# Designing a minibinder against a four-helix bundle protein

Our target, a four-helix bundle protein from Bacteroidota, had this sequence: MRDYKKLEVWNMAVDLSVEVYQATSVFPKSELYGITSQIQRAVISIPSNISEGVGRETEKQFSQYLHFAYGFACELETQLIIANRLEHLSDDSFNSITEKLIHLQKKIFNLNKLLNKQS

Our starting binder was this 71-residue miniprotein: ARMSLEDVMKFADELLAALEAEADADPDDISDYIWVAENIVGEKLEENDDEESKAYRAKFKEKLERLKARL

Computed backbone of the complex, before any changes:
């Protein structure tokens, strides 16, 4: 059985998800069902899609789920930029999280590129 | 829906060539690439017992060990 918990990309995504939940916990209550909810949904979708892809039968299915994970990582980046411009997210938190997110985006992209060299 | 042995061997060759070309990849990237090689490609190579498949598996394993040495 394939163990997605051994994938470094999955572990990075889980760690980032925890950090983002902590950072958004101090957002204004007016955003609870707004940008806070959307950021939290996007960030946990990243490791969720990686692990679901591992659970699928084929390398093409795994690649499709890595592509979904990459898409959520890009969505999250956009939402973090918005949150920072609204001053909900401090510059220090934004820079720290975004550095990790960009690194994660590159790892997902490169892993998926590796899988797609056959197509 | 399933790859033929020839398709799996071609995929494995291209995967290993791509991994060898990533000479400056960090160890965490290499670890994930090895995970893919073992869990996606290696499993399919072990579905056959003919002489071509056995010889190819030996070469595949040798290349994987070289990649692991980078960790």
């Amino acid at each position: 059985m394939r163990d997605y918990k051994k994938l470094e990309v999955w572990n990075m995504a889980v760690d980032l998800s925890v950090e983002v939940y902590q950072a958004t916990s101090v957002f204004p209550k007016s955003e609870l069902y707004g940008i806070t909810s959307q950021i939290q949904r996007a960030v946990i979708s990243i490791p969720s899609n990686i692990s679901e892809g591992v659970g699928r039968e084929t390398e093409k299915q795994f690649s499709q789920y890595l592509h979904f994970a990459y898409g959520f990582a890009c969505e999250l980046e956009t939402q973090l930029i918005i949150a920072n411009r609204l001053e909900h997210l401090s510059d220090d938190s934004f820079n720290s999280i975004t550095e990790k997110l960009i690194h994660l985006q590159k790892k997902i992209f490169n892993l998926n590129k590796l899988l797609n060299k056959q197509s | 829906a399933r790859m033929s042995l020839e398709d799996v061997m071609k995929f494995a060759d291209e995967l290993l060539a791509a991994l060898e070309a990533e000479a400056d990849a960090d160890p965490d990237d290499i670890s994930d690439y090895i995970w893919v090689a073992e869990n996606i490609v290696g499993e399919k190579l072990e579905e056959n017992d003919d002489e071509e498949s056995k010889a190819y598996r030996a070469k595949f394993k040798e290349k994987l060990e070289r990649l692991k040495a980078r960790l």

The site brought together the target's N-terminal stretch, from Arg2 to Val9, the region around Glu59 and Phe62, and the helix containing Lys107, Leu111 and Leu114. The binder faced it mainly with its second helix, with further contacts from its first helix and the connecting loop.

All structures and binding effects here were computed by a model, not measured. In each round, a script mutated the best design so far, the incumbent, and the variant was compared with it.

## Round 1: D29L, D32E, I40M

With D29L, D32E and I40M, predicted affinity fell. The binder's Asp29 had formed a salt bridge with target Lys107, its Asp32 had hydrogen-bonded to the backbone of target Glu8 and Val9, and its Ile40 had rested against target Arg2 and Glu59. The variant could not be placed reliably, so the cause stayed open and we kept the starting design.

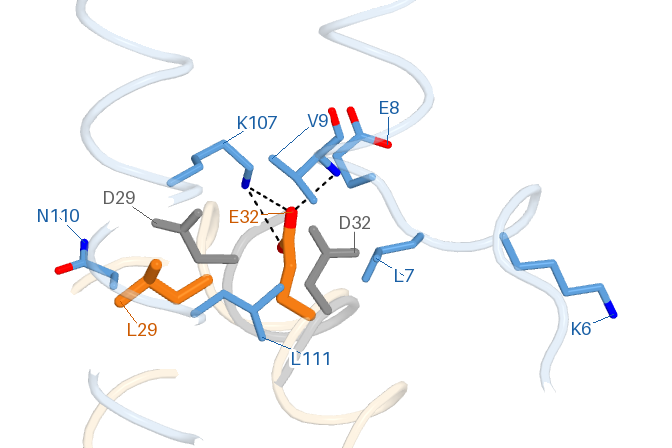
D32E and D29L are shown near target Glu8, Val9 and Lys107, with old side chains gray, new ones orange and target residues blue. Here and below, any dashes link polar atoms that lie close in one sampled model; a bond that most other predictions lack is treated as absent in the text.

## Round 2: E14A, L15R, D32Y

The combination of E14A, L15R and D32Y scored far below the incumbent, with no dependable pose. Binder Glu14 had only grazed the target, but Leu15 had lain against target Leu114. Putting a charge there, or a bulky ring in place of binder Asp32, could each have been costly.

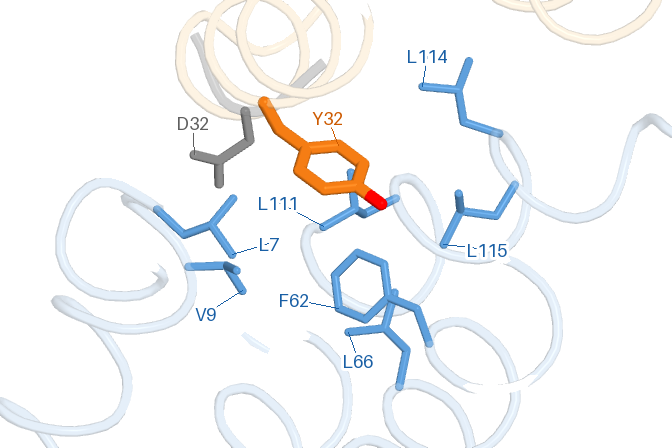
D32Y is shown near target Leu7, Val9 and Leu111, with the variant laid onto the earlier pose.

## Round 3: F11K, A18Y, D32R

F11K, A18Y and D32R made the binder much less likely to bind, by the model. Its Phe11 had contacted target Gln118, while its Ala18 had just brushed target Leu114 and Lys117. Arginine at binder position 32 reversed the charge and could not accept backbone hydrogen bonds as aspartate can, though without a trustworthy pose that remained one suspect among several.

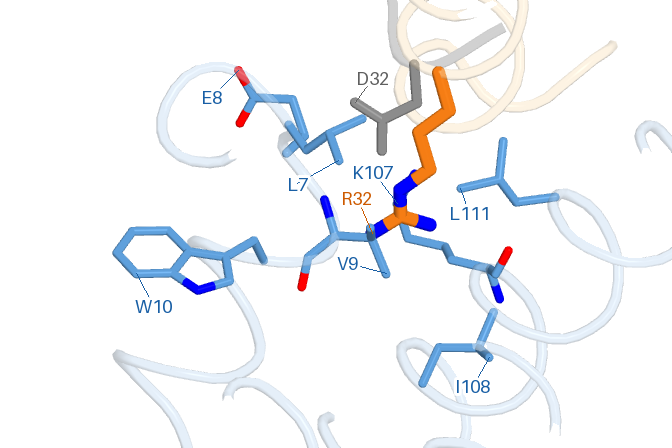
D32R is shown near target Glu8, Val9 and Lys107, with the variant overlaid on the earlier pose.

## Round 4: L15V, D29L, Y33F

For L15V, D29L and Y33F, predicted affinity rose. Binder Val15 kept the contact with target Leu114, and Leu29 traded the salt bridge to target Lys107 for packing against Asn110. Binder Phe33 held on to target Leu111 and Leu114 and also reached Asn110. Shedding a hydroxyl may have suited those leucines, but no mutation was tested alone. All three entered the incumbent.

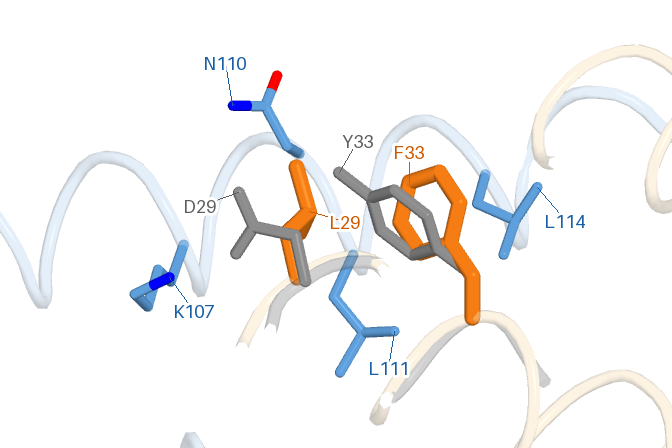
Y33F and D29L are shown with target Lys107, Asn110, Leu111 and Leu114.

## Round 5: V36E

V36E alone was expected to hurt binding badly. In the incumbent, binder Val36 nestled against target Leu114 and Leu115. The variant had no convincing pose, but the likely explanation was that a carboxylate would lose its water among those leucines and get little in return.

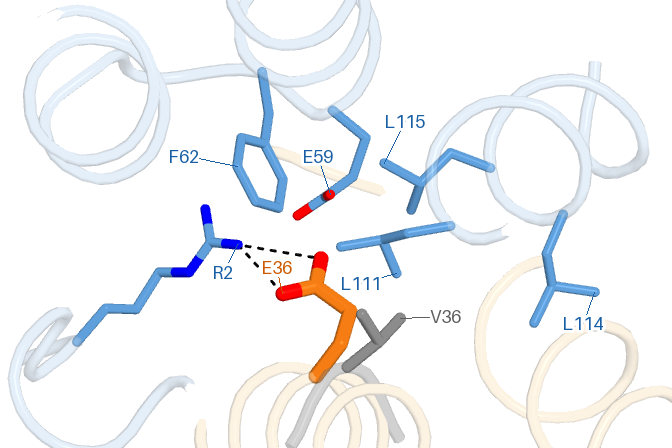
V36E is shown near target Phe62, Leu111, Leu114 and Leu115.

## Round 6: L29F

L29F left predicted affinity about level. The binder's new ring spread from target Asn110 to Lys106 and Lys107, while binder Asp26 lost its salt bridge to that same Lys107. Gains and losses may have cancelled, and the incumbent kept its leucine.

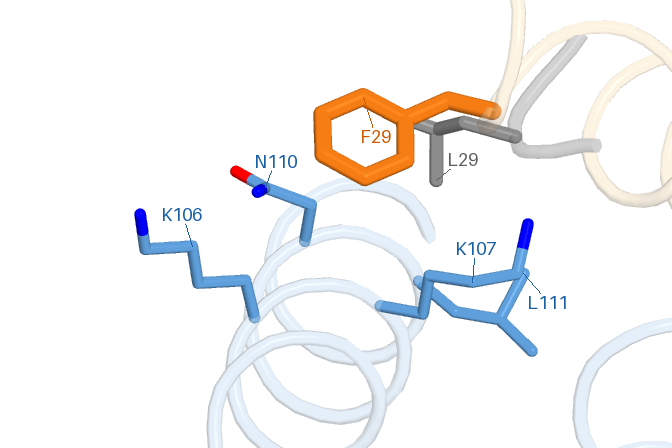
L29F is shown beside target Lys106, Lys107 and Asn110.

## Round 7: K44R

With K44R, the modelled interface improved. Binder Lys44 had formed a salt bridge with target Glu59; arginine preserved it and added a hydrogen bond to the backbone of target Glu57. Its broad guanidinium group could serve both partners, which apparently outweighed the nearby positive charge of target Arg2. We carried the mutation forward.

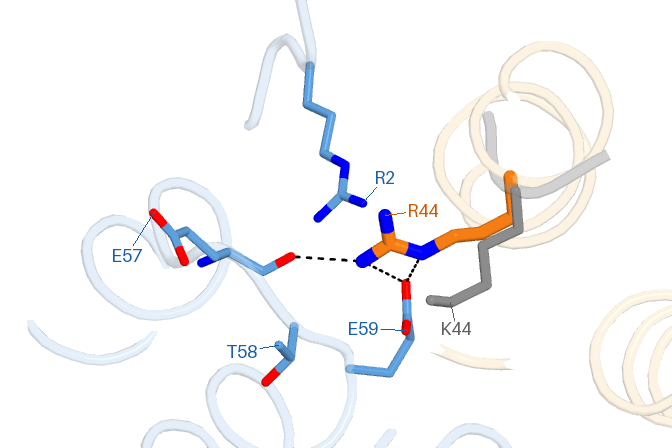
K44R is shown with target Arg2, Glu57, Thr58 and Glu59.

## Round 8: A1G, K10R, L29D, L67I

Together, A1G, K10R, L29D and L67I scored above the incumbent. Binder Leu29 had leaned on target Lys107 and Asn110, and the restored aspartate formed a salt bridge with the first and a hydrogen bond with the second. Binder Gly1 scarcely met target Thr58, and positions 10 and 67 made no lasting contact before or after. The aspartate was thus a plausible source of the gain, though unproven. All four mutations were kept.

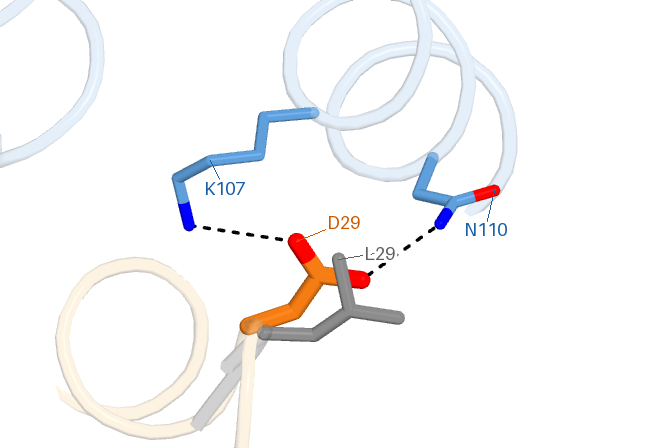
L29D is shown beside target Lys107 and Asn110.

## Round 9: I40Q

Predicted affinity fell steeply with I40Q. Binder Ile40 had packed against target Glu59 and Phe62, whereas glutamine retained only Glu59. A polar amide was probably a poor substitute for branched hydrocarbon beside that aromatic ring.

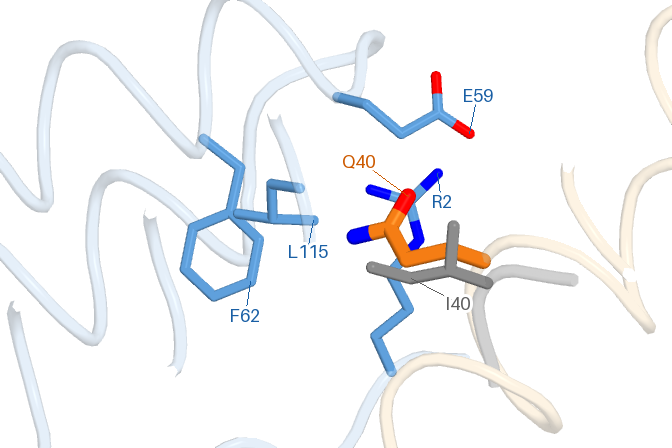
I40Q is shown near target Glu59, Phe62 and Leu115.

## Round 10: S31F, D32Q, F33Q, R44H

Under S31F, D32Q, F33Q and R44H, the modelled interface deteriorated sharply. Binder Phe31 lost serine's hydrogen bond to target Glu8, and Gln32 left the backbone of target Glu8 and Val9 for that of Lys107. Binder Gln33 kept only Leu114 of its former target partners. Binder His44 hydrogen-bonded to target Glu59, but without the salt bridge or the link to Glu57. Any of these losses could have mattered.

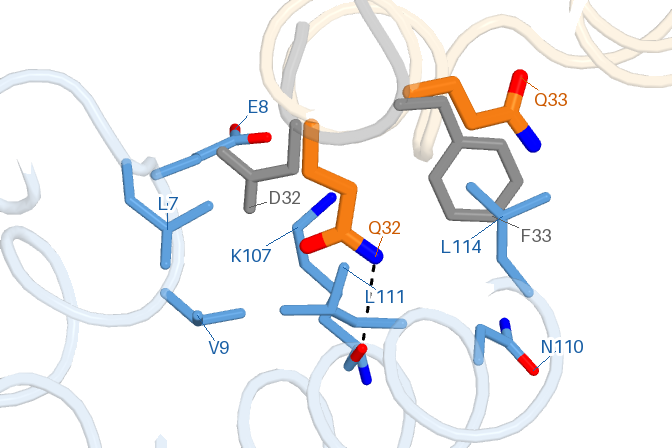
D32Q and F33Q are shown with target Glu8, Val9, Lys107, Leu111 and Leu114.

## Round 11: M3R, D29L, E43P

The variant with M3R, D29L and E43P was far less likely to bind, by the model. Binder position 3 lost touch with target Glu59 and Gln118, and Leu29 again replaced polar bonds with simple packing. Binder Pro43 gave up the salt bridge to target Arg2 and may have distorted the second helix. Since Leu29 had appeared in an earlier incumbent, it probably did not explain the whole drop.

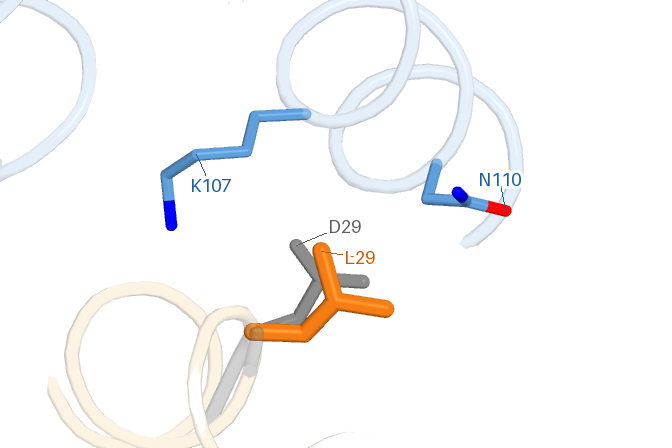
D29L is shown next to target Lys107 and Asn110.

## Round 12: D32F

On its own, D32F scored far below the incumbent and yielded no reliable pose. Binder Asp32 had tucked against target Leu7, Glu8 and Val9, hydrogen-bonding to the backbone of the latter two. Phenylalanine offered bulk and no acceptor. That suggested the backbone bonds and close fit were worth more than relief from the like charge of target Glu8.

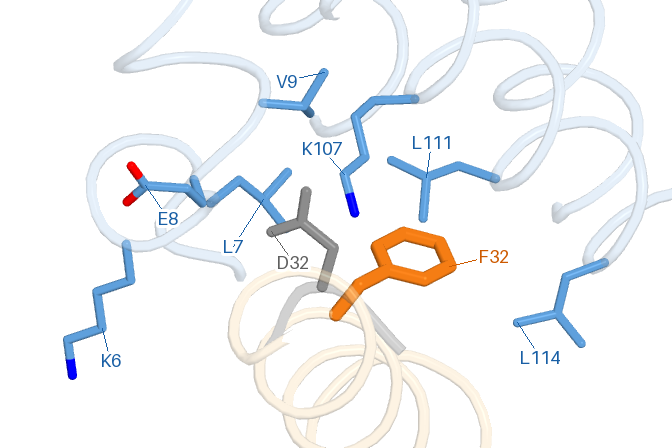
D32F is shown near target Leu7, Glu8, Val9 and Leu111.

## Round 13: M3L

M3L made essentially no difference to predicted affinity. Binder Met3 had reached target Glu59 and Gln118, while leucine only skimmed Gln118. Those contacts seemed to contribute little, and methionine stayed.

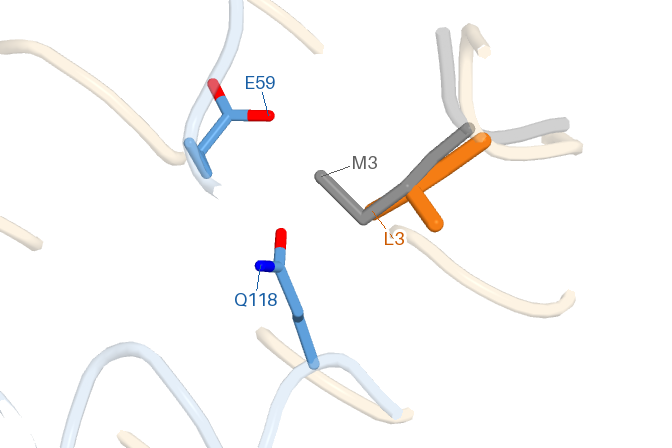
M3L is shown with target Glu59 and Gln118.

## Round 14: F11L, W35F, I40D

F11L, W35F and I40D were expected to hurt severely, and the pose became uncertain. Binder Phe11 had covered target Leu115, Lys117 and Gln118. Binder Trp35 had spanned target Arg2, Asp3, Lys6, Leu7 and Val54, with a hydrogen bond to the Asp3 backbone that a phenyl ring could not make. Meanwhile, binder Asp40 would have brought negative charge toward target Glu59 and Phe62. We could not separate these effects.

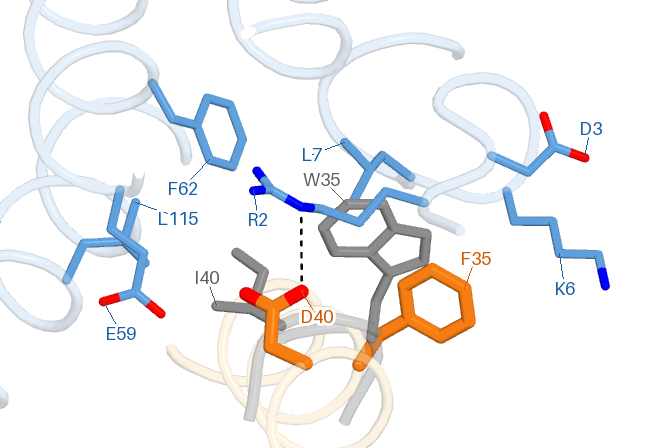
W35F and I40D are shown near target Asp3, Leu7, Glu59 and Phe62.

## Round 15: F33M, V36N, I40Y

After F33M, V36N and I40Y, predicted affinity fell a long way. The pose shifted, and binder Met33 no longer touched target Leu111. Binder Asn36 left target Leu114 and Leu115 for Leu111 and the Lys107 backbone. Binder Tyr40 gained a hydrogen bond to target Glu59 and broad packing that included Leu7, Phe62 and Leu115. These new contacts apparently could not compensate for disturbing the original fit.

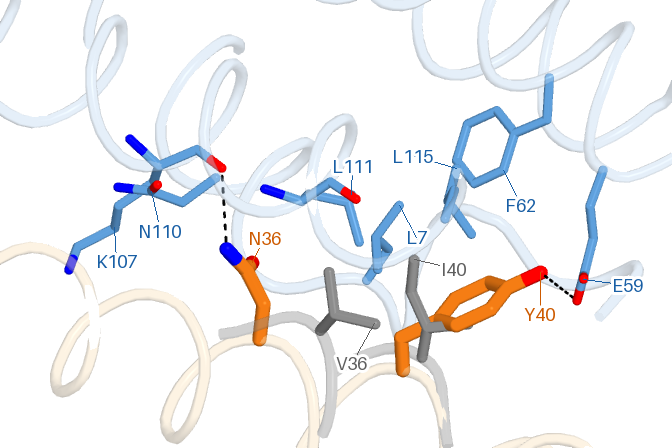
I40Y and V36N are shown near target Glu59, Phe62, Lys107 and Leu111, with the old binder laid onto the new pose.

## Round 16: F11D, A18Q, D28T, D32P

The set F11D, A18Q, D28T and D32P scored far below the incumbent, with no credible pose. It put a charge where binder Phe11 had met target Leu115, enlarged the barely engaged Ala18, and replaced binder Asp28, which had hydrogen-bonded to target His103. Proline also removed the carboxylate of binder Asp32, leaving several possible causes.

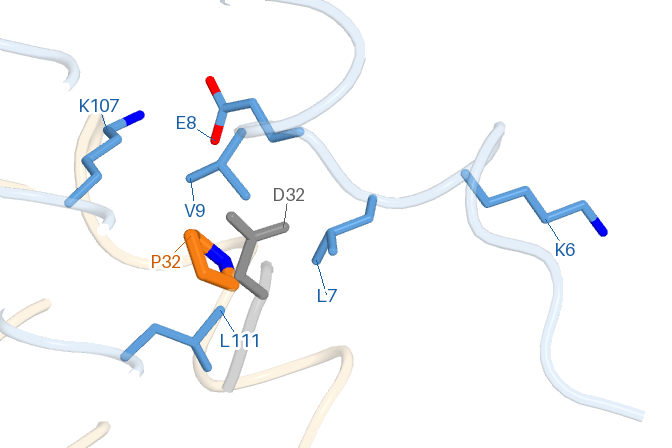
D32P is shown near target Leu7, Glu8 and Val9.

## Round 17: D28E, D32E, F33Y

D28E, D32E and F33Y made binding much less likely, by the model, which settled on no clear pose. Lengthening the binder's aspartates preserved charge but may have spoiled their hydrogen bonds to target His103 and the backbone of Glu8 and Val9. Tyrosine at binder position 33 had been accommodated in the starting design, making it a weaker suspect.

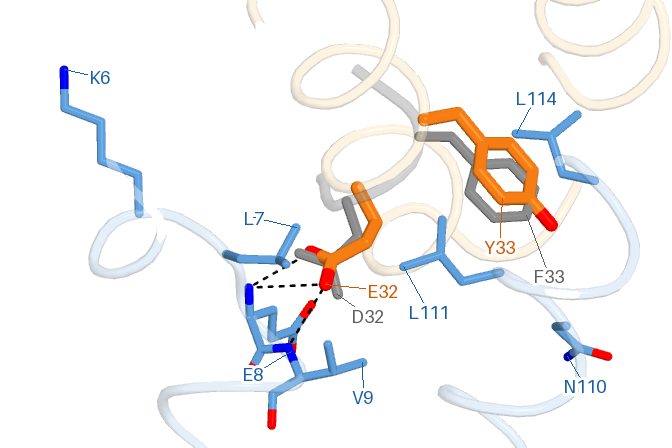
D32E and F33Y are shown with target Glu8, Val9, Leu111 and Leu114.

## Round 18: N39Y

N39Y lowered predicted affinity. Binder Asn39 had hardly touched target Arg2 and Asp3, whereas tyrosine lay against target Met1 and Arg2. Elsewhere, binder Ser31 lost its hydrogen bond to target Glu8, but other contacts formed, and the balance did not clearly explain the result.

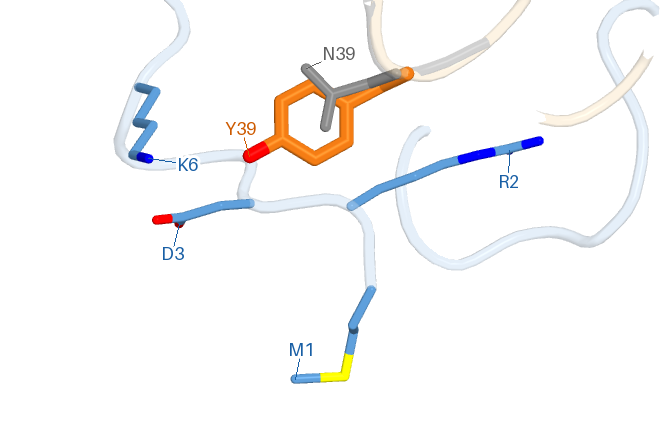
N39Y is shown beside target Met1, Arg2, Asp3 and Lys6.

## Round 19: S31I, D32A, I40M

With S31I, D32A and I40M, the modelled interface deteriorated greatly and no firm pose emerged. The first two removed the binder side chains that had hydrogen-bonded to target Glu8 and Val9, probably a serious loss. Methionine kept binder position 40 hydrophobic, but its own effect remained unknown.

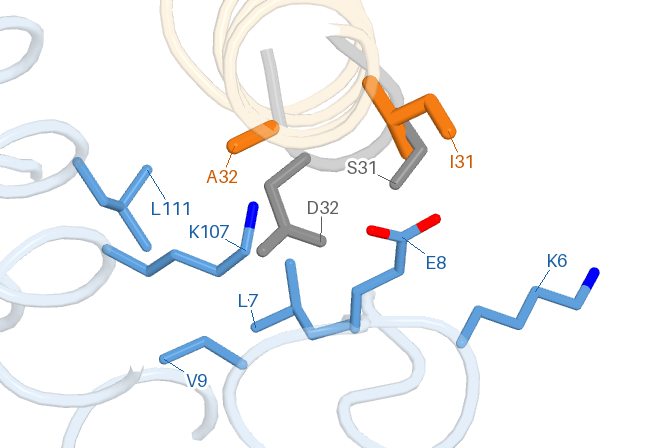
D32A and S31I are shown near target Leu7, Glu8 and Val9.

## What this target wants from a binder

The best design came from round 8 and carried A1G, K10R, L15V, Y33F, K44R and L67I. It scored far above the start, with a confidently predicted interface.

Its sequence was: GRMSLEDVMRFADEVLAALEAEADADPDDISDFIWVAENIVGERLEENDDEESKAYRAKFKEKLERIKARL

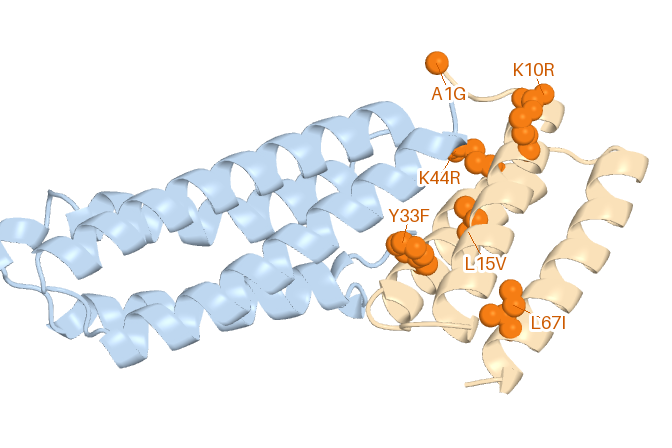
The final complex is shown with the target pale blue, the binder pale orange and side chains that differ from the start as orange spheres.

The predictions favored hydrophobic side chains on the binder's second helix: Val36 against target Leu114 and Leu115, and Ile40 against target Phe62. Binder Phe33 on the target's leucines, Trp35 on its N-terminal stretch, and Phe11 and Val15 from the first helix completed the packing, although none was tested alone.

Around that core, the model favored well-placed polar groups. Binder Asp32 engaged the backbone of target Glu8 and Val9, and every variant that replaced it scored lower. Arginine at binder position 44 did better than lysine beside target Glu57 and Glu59. Binder position 29 was more forgiving, though the best design used aspartate to meet target Lys107 and Asn110.

The predictions argued against charged or polar residues at binder positions 36 and 40, replacing Asp32, and tyrosine at position 39. They rewarded a close chemical match to each patch of the target more than extra contact alone.